Substitutions in a nanobody against a hemerythrin-like protein

The starting design was a 115-residue nanobody (VHH), which lay against the helices of a hemerythrin-like domain-containing protein from Gammaproteobacteria and used its framework as well as its loops to do so. All structures and outcomes here were computed rather than measured, with each binding change reflecting how a prediction rated that variant's interface.

Target (possibly one domain of the full protein): MYTLEELQEQNNEISALCNVLAVLLEHPELRTNAFVCELLKRFREKVWMHLVFEDNPIYSELARHPDQAFSAVAEAFHDSAKEIRKRFAHYVKHACDPAAEQDLGEARAIIALIRERLAYESEQVFPLVRAHQQAGWRRD

Starting nanobody: QVQLQESGGGLVQAGGSLRLSCAASGSDVSKAWITWYRQAPGKQREWVATMYKSGIPLYASSVEGRFTLSRDNAKNTVYLQMNSLKPEDTAVYYCNLARNGKAYWGQGTQVTVSS

A model of the two together, with the target as the first chain:
Amino acid sequence: MYTLEELQEQNNEISALCNVLAVLLEHPELRTNAFVCELLKRFREKVWMHLVFEDNPIYSELARHPDQAFSAVAEAFHDSAKEIRKRFAHYVKHACDPAAEQDLGEARAIIALIRERLAYESEQVFPLVRAHQQAGWRRD
Amino acid sequence: QVQLQESGGGLVQAGGSLRLSCAASGSDVSKAWITWYRQAPGKQREWVATMYKSGIPLYASSVEGRFTLSRDNAKNTVYLQMNSLKPEDTAVYYCNLARNGKAYWGQGTQVTVSS
């Protein structure tokens, strides 16, 4: 289980990888480049590990919080993650396969979705987790 | 004070269409994450779709291809166009607006799909 500080660091790392990959995807000649493929594998691993945190007990507790502002944000974040993981895994599985058709539109869409999710974390989820830890470490 | 009003529910036969609206006051939908949930009798609330702040939509696989989110910033309203409705889509539909570390729920609108 990751601490809030570790999750913020993962968010920053994944954001930086998104920025690099967004630039590299505009250069289709690099699609099968070994370095770019290694970055995609690292990106896949970090995103996957980060999204598994969304099943963390901290989110379950926030989702059950009696204040609906806390629970609604946690629920929206948690429930959408499975769909994002499926699209991401599907894309990354084929991204470095030279026999696979290139789909830059899907690549851009997936990076945009990951960016939106990271922004949601930093703007909505992390502040609620911090407020819960500061004010409500005593449940109820 | 943030308030959400859902509308557009009703009774429709399978294969039909409905358009739900979530009208917001007290908060700007273009600066928020808007989520539609639904809850059928005796079941837990189910995520349906999210309109991210940028306008990018994401759908649950059970509704993808049939439901479409859209946003009208001038009316401060998010829409859920529901096509090819099935009896299992029968539920109370709720919209949720998340912004600035807080989230708000509407009262819900009933959708009933008859076979």

Numbering runs sequentially along each chain and follows no antibody scheme. In the nanobody's CDR1, W33 rested on target A119, Y120, E123 and Q124. In CDR2, Y52, I56 and L58 covered a patch made of target E83, I84, A112, L113 and E116, while S54 hydrogen-bonded to target E116 and K53 formed a salt bridge with target E123. CDR3 made backbone hydrogen bonds to target Q124 through N100 and G101, and touched target A69 and A72 through K102 and A103. Framework residues Y37, R45, W47 and W105 lay along the target from Q68 to E83, with R45 paired to target E75.

A script chose the substitutions, all in the nanobody. Each variant was built on the running best and compared with it, beginning with the starting design.

1. S54R/A103L made the modelled interface deteriorate sharply. Before the change, S54 in CDR2 had hydrogen-bonded to target E116 and A103 in CDR3 had sat against target A72. Afterwards the nanobody could not be placed with confidence. Both substitutions put a bulky side chain where a small one had met the target, so crowding was plausible at either site, but this variant could not separate them.

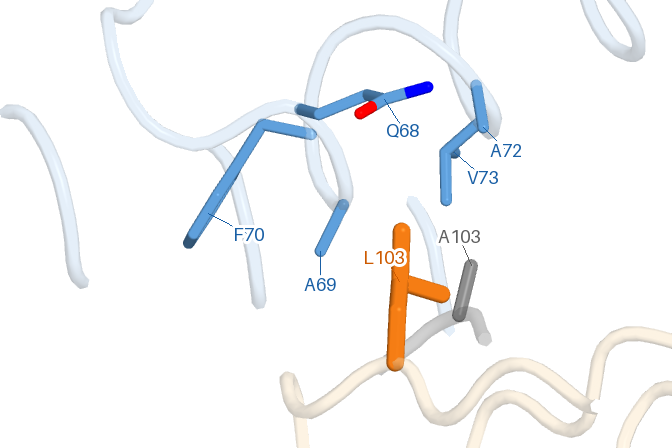
A103L is shown near target Q68, A69, F70, A72 and V73, with the old side chain gray, the new one orange and target residues blue, as in all the close-ups. These views use one predicted model apiece and draw its polar contacts as dashes; the text goes by what most predictions agree on, which may be fewer bonds.

2. With N100G/G101A, computed binding went up. Both of these CDR3 positions had made backbone hydrogen bonds to target Q124. A101 kept its bond, G100 only grazed Q124, and nanobody K102 lost its packing on target A69. The contacts therefore did not explain the gain. Moving the flexible glycine along by one position may have let the loop settle more comfortably. The pair was carried forward as the running best.

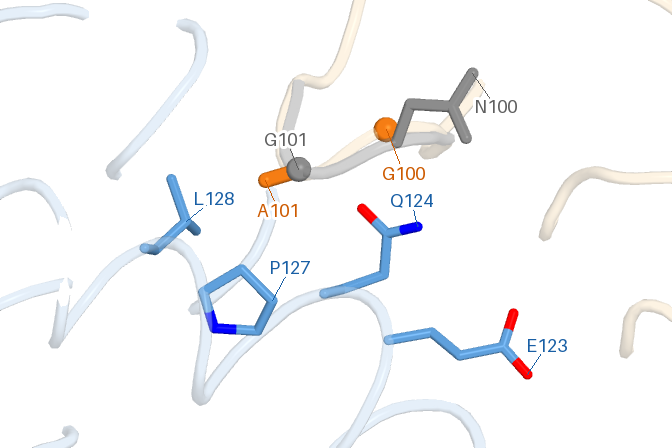
N100G and G101A appear beside target E123, Q124, P127 and L128.

3. Y59F/G100A left computed binding about level. In CDR2, Y59 had only skimmed target E83, and phenylalanine did the same, suggesting that the tyrosine hydroxyl contributed little. A100 regained a backbone hydrogen bond to target Q124, and nanobody K102 picked up packing on target F70. These extra contacts brought no net benefit, and the variant was not kept.

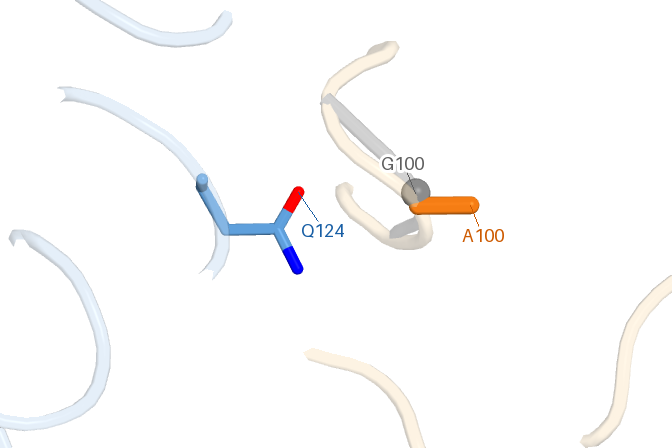
G100A is drawn with target Q124.

4. After K53N/A101N, the modelled interface deteriorated. K53 in CDR2 had formed a salt bridge with target E123, whereas the shorter, neutral asparagine made only faint contact with target E116 and E123. In CDR3, N101 gave up the backbone hydrogen bond to target Q124 and brushed target F70, P127, L128 and A131, a nonpolar group with little to offer an amide. Either change could have been responsible, and both were dropped.

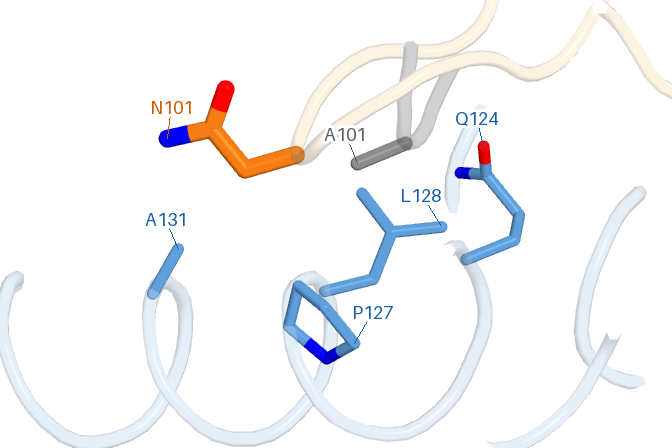
A101N is seen among target Q124, P127, L128 and A131.

5. Y52N alone sent computed binding far down. The CDR2 tyrosine had packed against target L113 and E116, and with asparagine there the prediction found no reliable docking position. A broad ring can cover both a leucine and the nonpolar stem of a glutamate, which a small polar amide cannot do. That lost cover was the likely cause, and Y52 stayed.

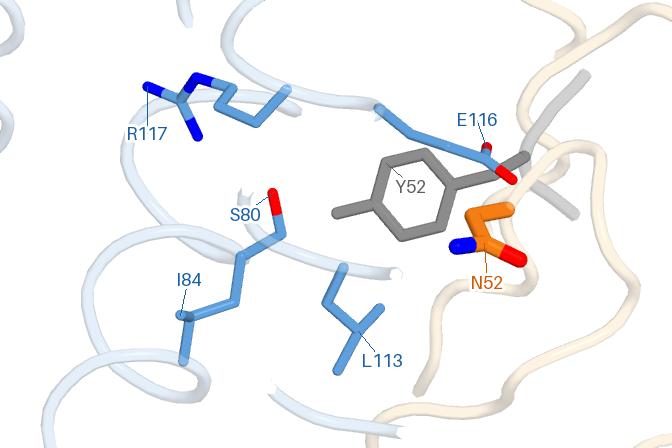
Y52N is shown with target S80, I84, L113, E116 and R117.

6. G100D made no appreciable difference to the modelled interface. Where glycine had scarcely reached target Q124, aspartate made a backbone hydrogen bond to it, just as alanine had in variant 3. A bond made through the main chain need not depend on a particular side chain, and restoring this one again seemed to add little. The running best kept its glycine.

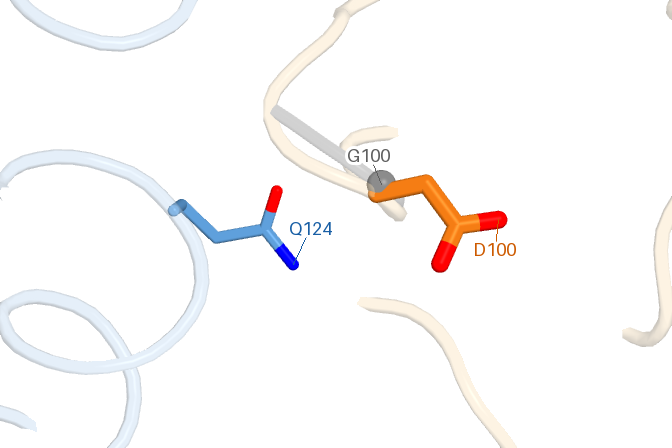
G100D appears next to target Q124.

7. For Y52N/L58T, computed binding fell steeply. Y52 had covered target L113 and E116, and L58, also in CDR2, had lain on target S80, E83 and I84. The variant had no dependable bound arrangement. Threonine is shorter and more polar than leucine and might cover an isoleucine less well, but Y52N had already been this damaging alone, so the effect of L58T remained unknown.

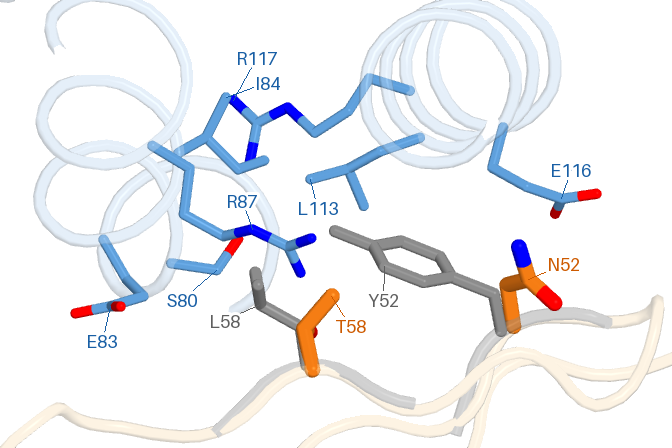
Y52N and L58T are laid onto the earlier design's pose, with target S80, E83, I84, R87, L113, E116 and R117.

8. S54R, this time by itself, caused a large drop in computed binding. Serine had both hydrogen-bonded to target E116 and packed against it, while the arginine variant could not be docked confidently. Arginine might look like a natural partner for glutamate, but it is much longer than serine and probably could not reproduce that close fit. S54R could thus account for variant 1, leaving A103L undecided. Serine was retained.

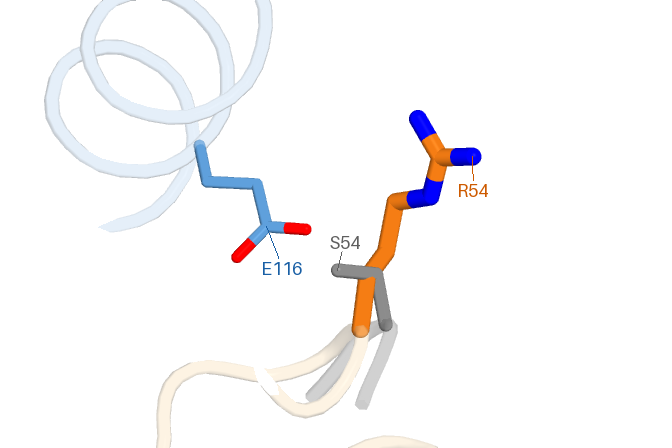
S54R is drawn beside target E116.

9. Under S54E/G100I, the modelled interface deteriorated severely. S54 had been bonded to target E116 and G100 had lightly touched target Q124, but the new complex was too uncertain to read contacts from. Glutamate at 54 would bring both extra length and a like charge up to target E116, which made it a reasonable suspect in light of S54R. The branched isoleucine could also have strained CDR3. Neither was kept.

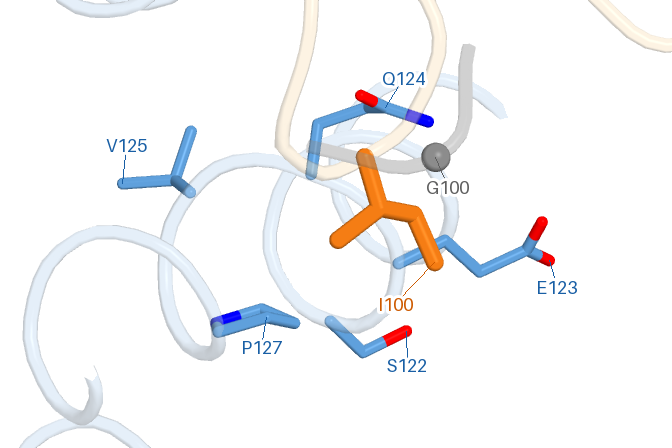
G100I is overlaid on the earlier design's pose, near target S122, E123, Q124, V125 and P127.

10. R99L/G100A gave roughly unchanged computed binding. Arginine and leucine at CDR3 position 99 both made only slight contact with target Q124, and A100 once more formed its backbone hydrogen bond to that residue. Since a charged side chain could be exchanged for a hydrophobic one, position 99 appeared to ask little of its side chain. The running best stood.

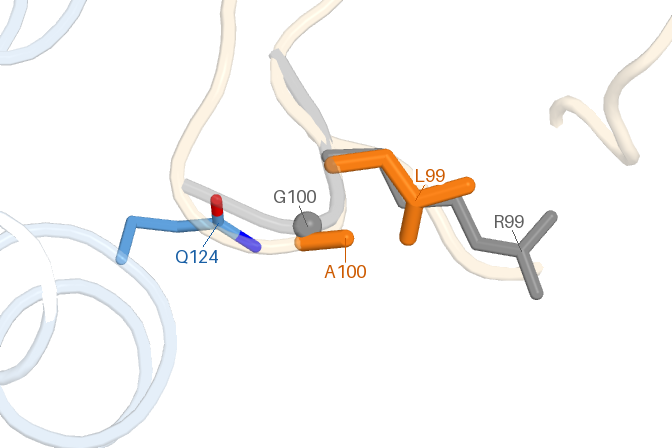
R99L and G100A are shown with target Q124.

11. S54R/G100P took computed binding down a long way. The serine's hold on target E116 and the glycine's light touch on target Q124 gave way to a complex with no trustworthy placement. Proline restricts the backbone and lacks an amide hydrogen, which could matter in a loop that binds through its main chain. However, S54R was sufficient for such a loss, so this variant revealed little about proline.

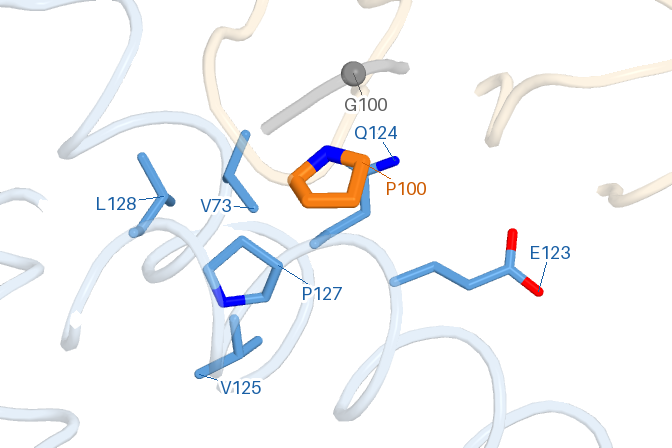
G100P is placed on the earlier design's pose, with target V73, E123, Q124, V125, P127 and L128.

12. With T35Y/R99S, the modelled interface held about steady. T35 in CDR1 had hardly reached target A76, whereas the larger tyrosine packed on target A76 and Y120. S99 stayed as marginal to target Q124 as arginine had been. Elsewhere, nanobody W33 gained a hydrogen bond to target E116, and nanobody K102 packed on target A69 and F70. There seemed to be room for a ring at 35, but the added contact did not translate into a gain, and the pair was left behind.

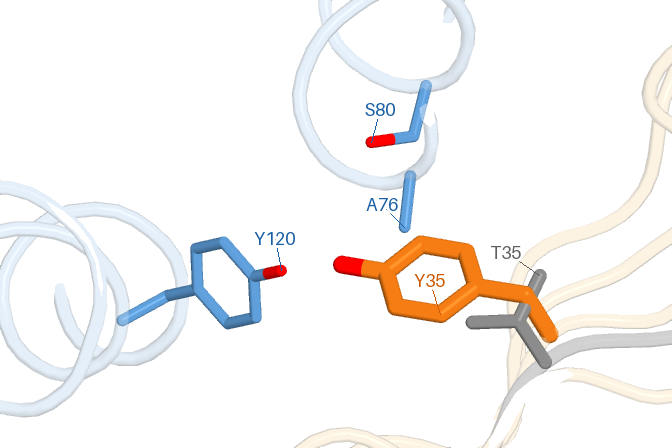
T35Y is seen with target A76, S80 and Y120.

13. Y52L/Y59L produced a major deterioration of the modelled interface. Y52 had rested on target L113 and E116, while Y59 had been peripheral to target E83, and the double leucine variant yielded no credible binding position. Position 52 was the likelier cause, given its firmer contacts and the result of Y52N. If so, hydrophobicity alone could not replace the ring's size and flat shape, although Y59L was never tested separately. Both tyrosines remained in the running best.

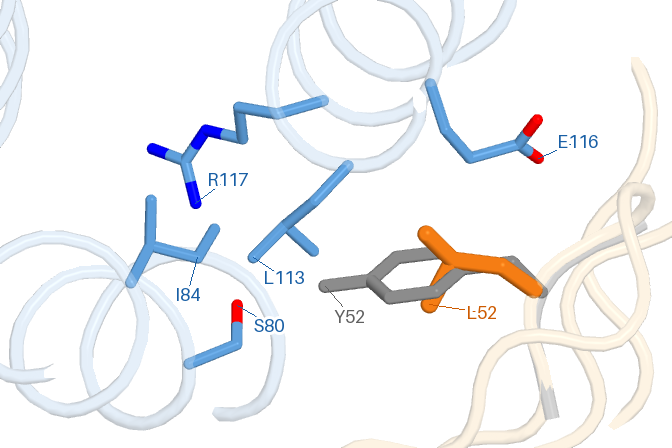
Y52L is drawn among target S80, I84, L113, E116 and R117.

14. After W33H/Y59E, the modelled interface improved. Tryptophan in CDR1 had spread over target A119, Y120, E123 and Q124, and the smaller histidine packed on just Y120 and Q124. Position 59 went from grazing target E83 to making a backbone hydrogen bond with target R87, whose positive charge may also have suited a nearby glutamate. Nanobody L58 gained packing on target R87, and nanobody R45 gained a hydrogen bond to target S71 and packing on target E75, while nanobody A101 lost its backbone bond to target Q124. Such scattered changes suggested a small reseating of the whole nanobody, for which neither substitution could be credited alone. Both entered the running best.

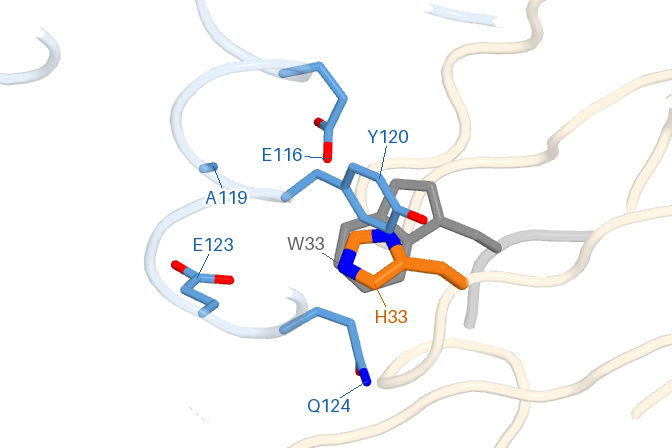
W33H is shown against target E116, A119, Y120, E123 and Q124.

15. K102G raised computed binding. The CDR3 lysine had only brushed target Q124 and L128, and glycine was similarly loose against target F70 and L128. The main changes lay elsewhere. Nanobody H33 gained packing on target A119, a hydrogen bond to target E123 and a backbone hydrogen bond to target Q124. Meanwhile, nanobody R99 and G100 lost backbone bonds to target Q124, and nanobody S61 lost one to target E83. Removing a long, little-used side chain may have freed CDR3 and let CDR1 sit closer. This variant became the running best.

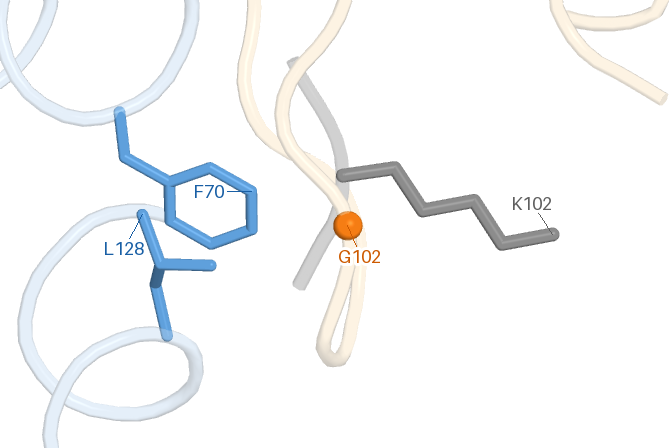
K102G appears near target F70 and L128.

16. With D28T, computed binding went down sharply. Neither aspartate nor threonine at this CDR1 position had a stable contact with the target, so direct contacts did not explain the result. Nanobody H33 nevertheless lost its packing on target A119, and both H33 and nanobody A98 lost backbone hydrogen bonds to target Q124. Aspartate may have helped hold CDR1 in a shape that presented H33 well. The substitution was discarded.

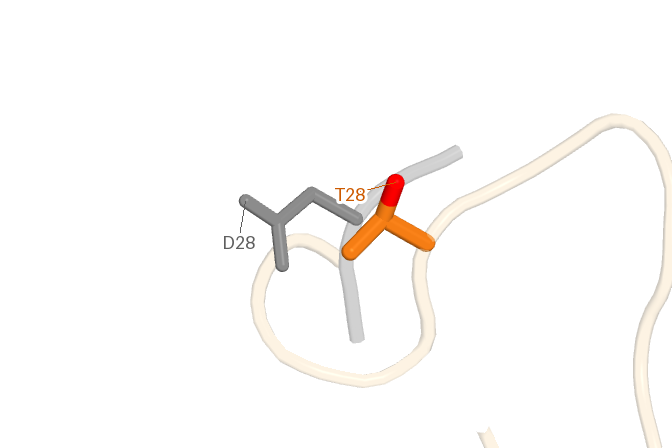
D28T is shown alone, with no target residue close enough to be drawn.

The overall best was variant 15, which carried W33H/Y59E/N100G/G101A/K102G. Its predicted binding was far better than that of the starting design, and its interface was modelled with confidence.

Final nanobody: QVQLQESGGGLVQAGGSLRLSCAASGSDVSKAHITWYRQAPGKQREWVATMYKSGIPLEASSVEGRFTLSRDNAKNTVYLQMNSLKPEDTAVYYCNLARGAGAYWGQGTQVTVSS

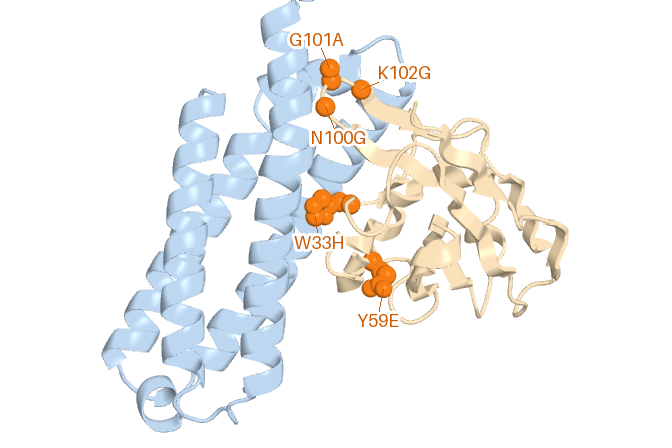
The whole final complex is shown with the target pale blue, the nanobody pale orange and the side chains that differ from the start as orange spheres.

For this target, the predictions favor a closely fitted CDR2 around target E116. The clearest preferences were for the tyrosine ring at nanobody 52, which finally lay on target E116 and Y120, and for a small hydrogen-bonding serine at 54. Every variant that replaced either had far lower computed binding, even when the new charge looked complementary. Beside them, the predictions support keeping nanobody K53 for its salt bridge to target E123 and the hydrophobic L58 over target I84 and L113, although neither was changed alone.

Around target Y120, E123 and Q124, the favored arrangement had a compact ring able to hydrogen-bond at nanobody 33 and a small-residue G100, A101, G102 stretch in CDR3. H33 arrived together with E59, whose backbone bonded to target R87, so the two are best kept as a pair. The untested framework also carried much of the final interface, with nanobody R45 paired to target E75, W47 lying on target A76, D79, S80 and E83, and W105 on target Q68 and A69.

The predictions argue against shrinking nanobody 52, lengthening 54, or assuming that D28 is free to change because it does not touch the target. They also showed little return from the tested changes at 35 and 99, or from restoring the backbone bond at 100, even where the model gained contacts.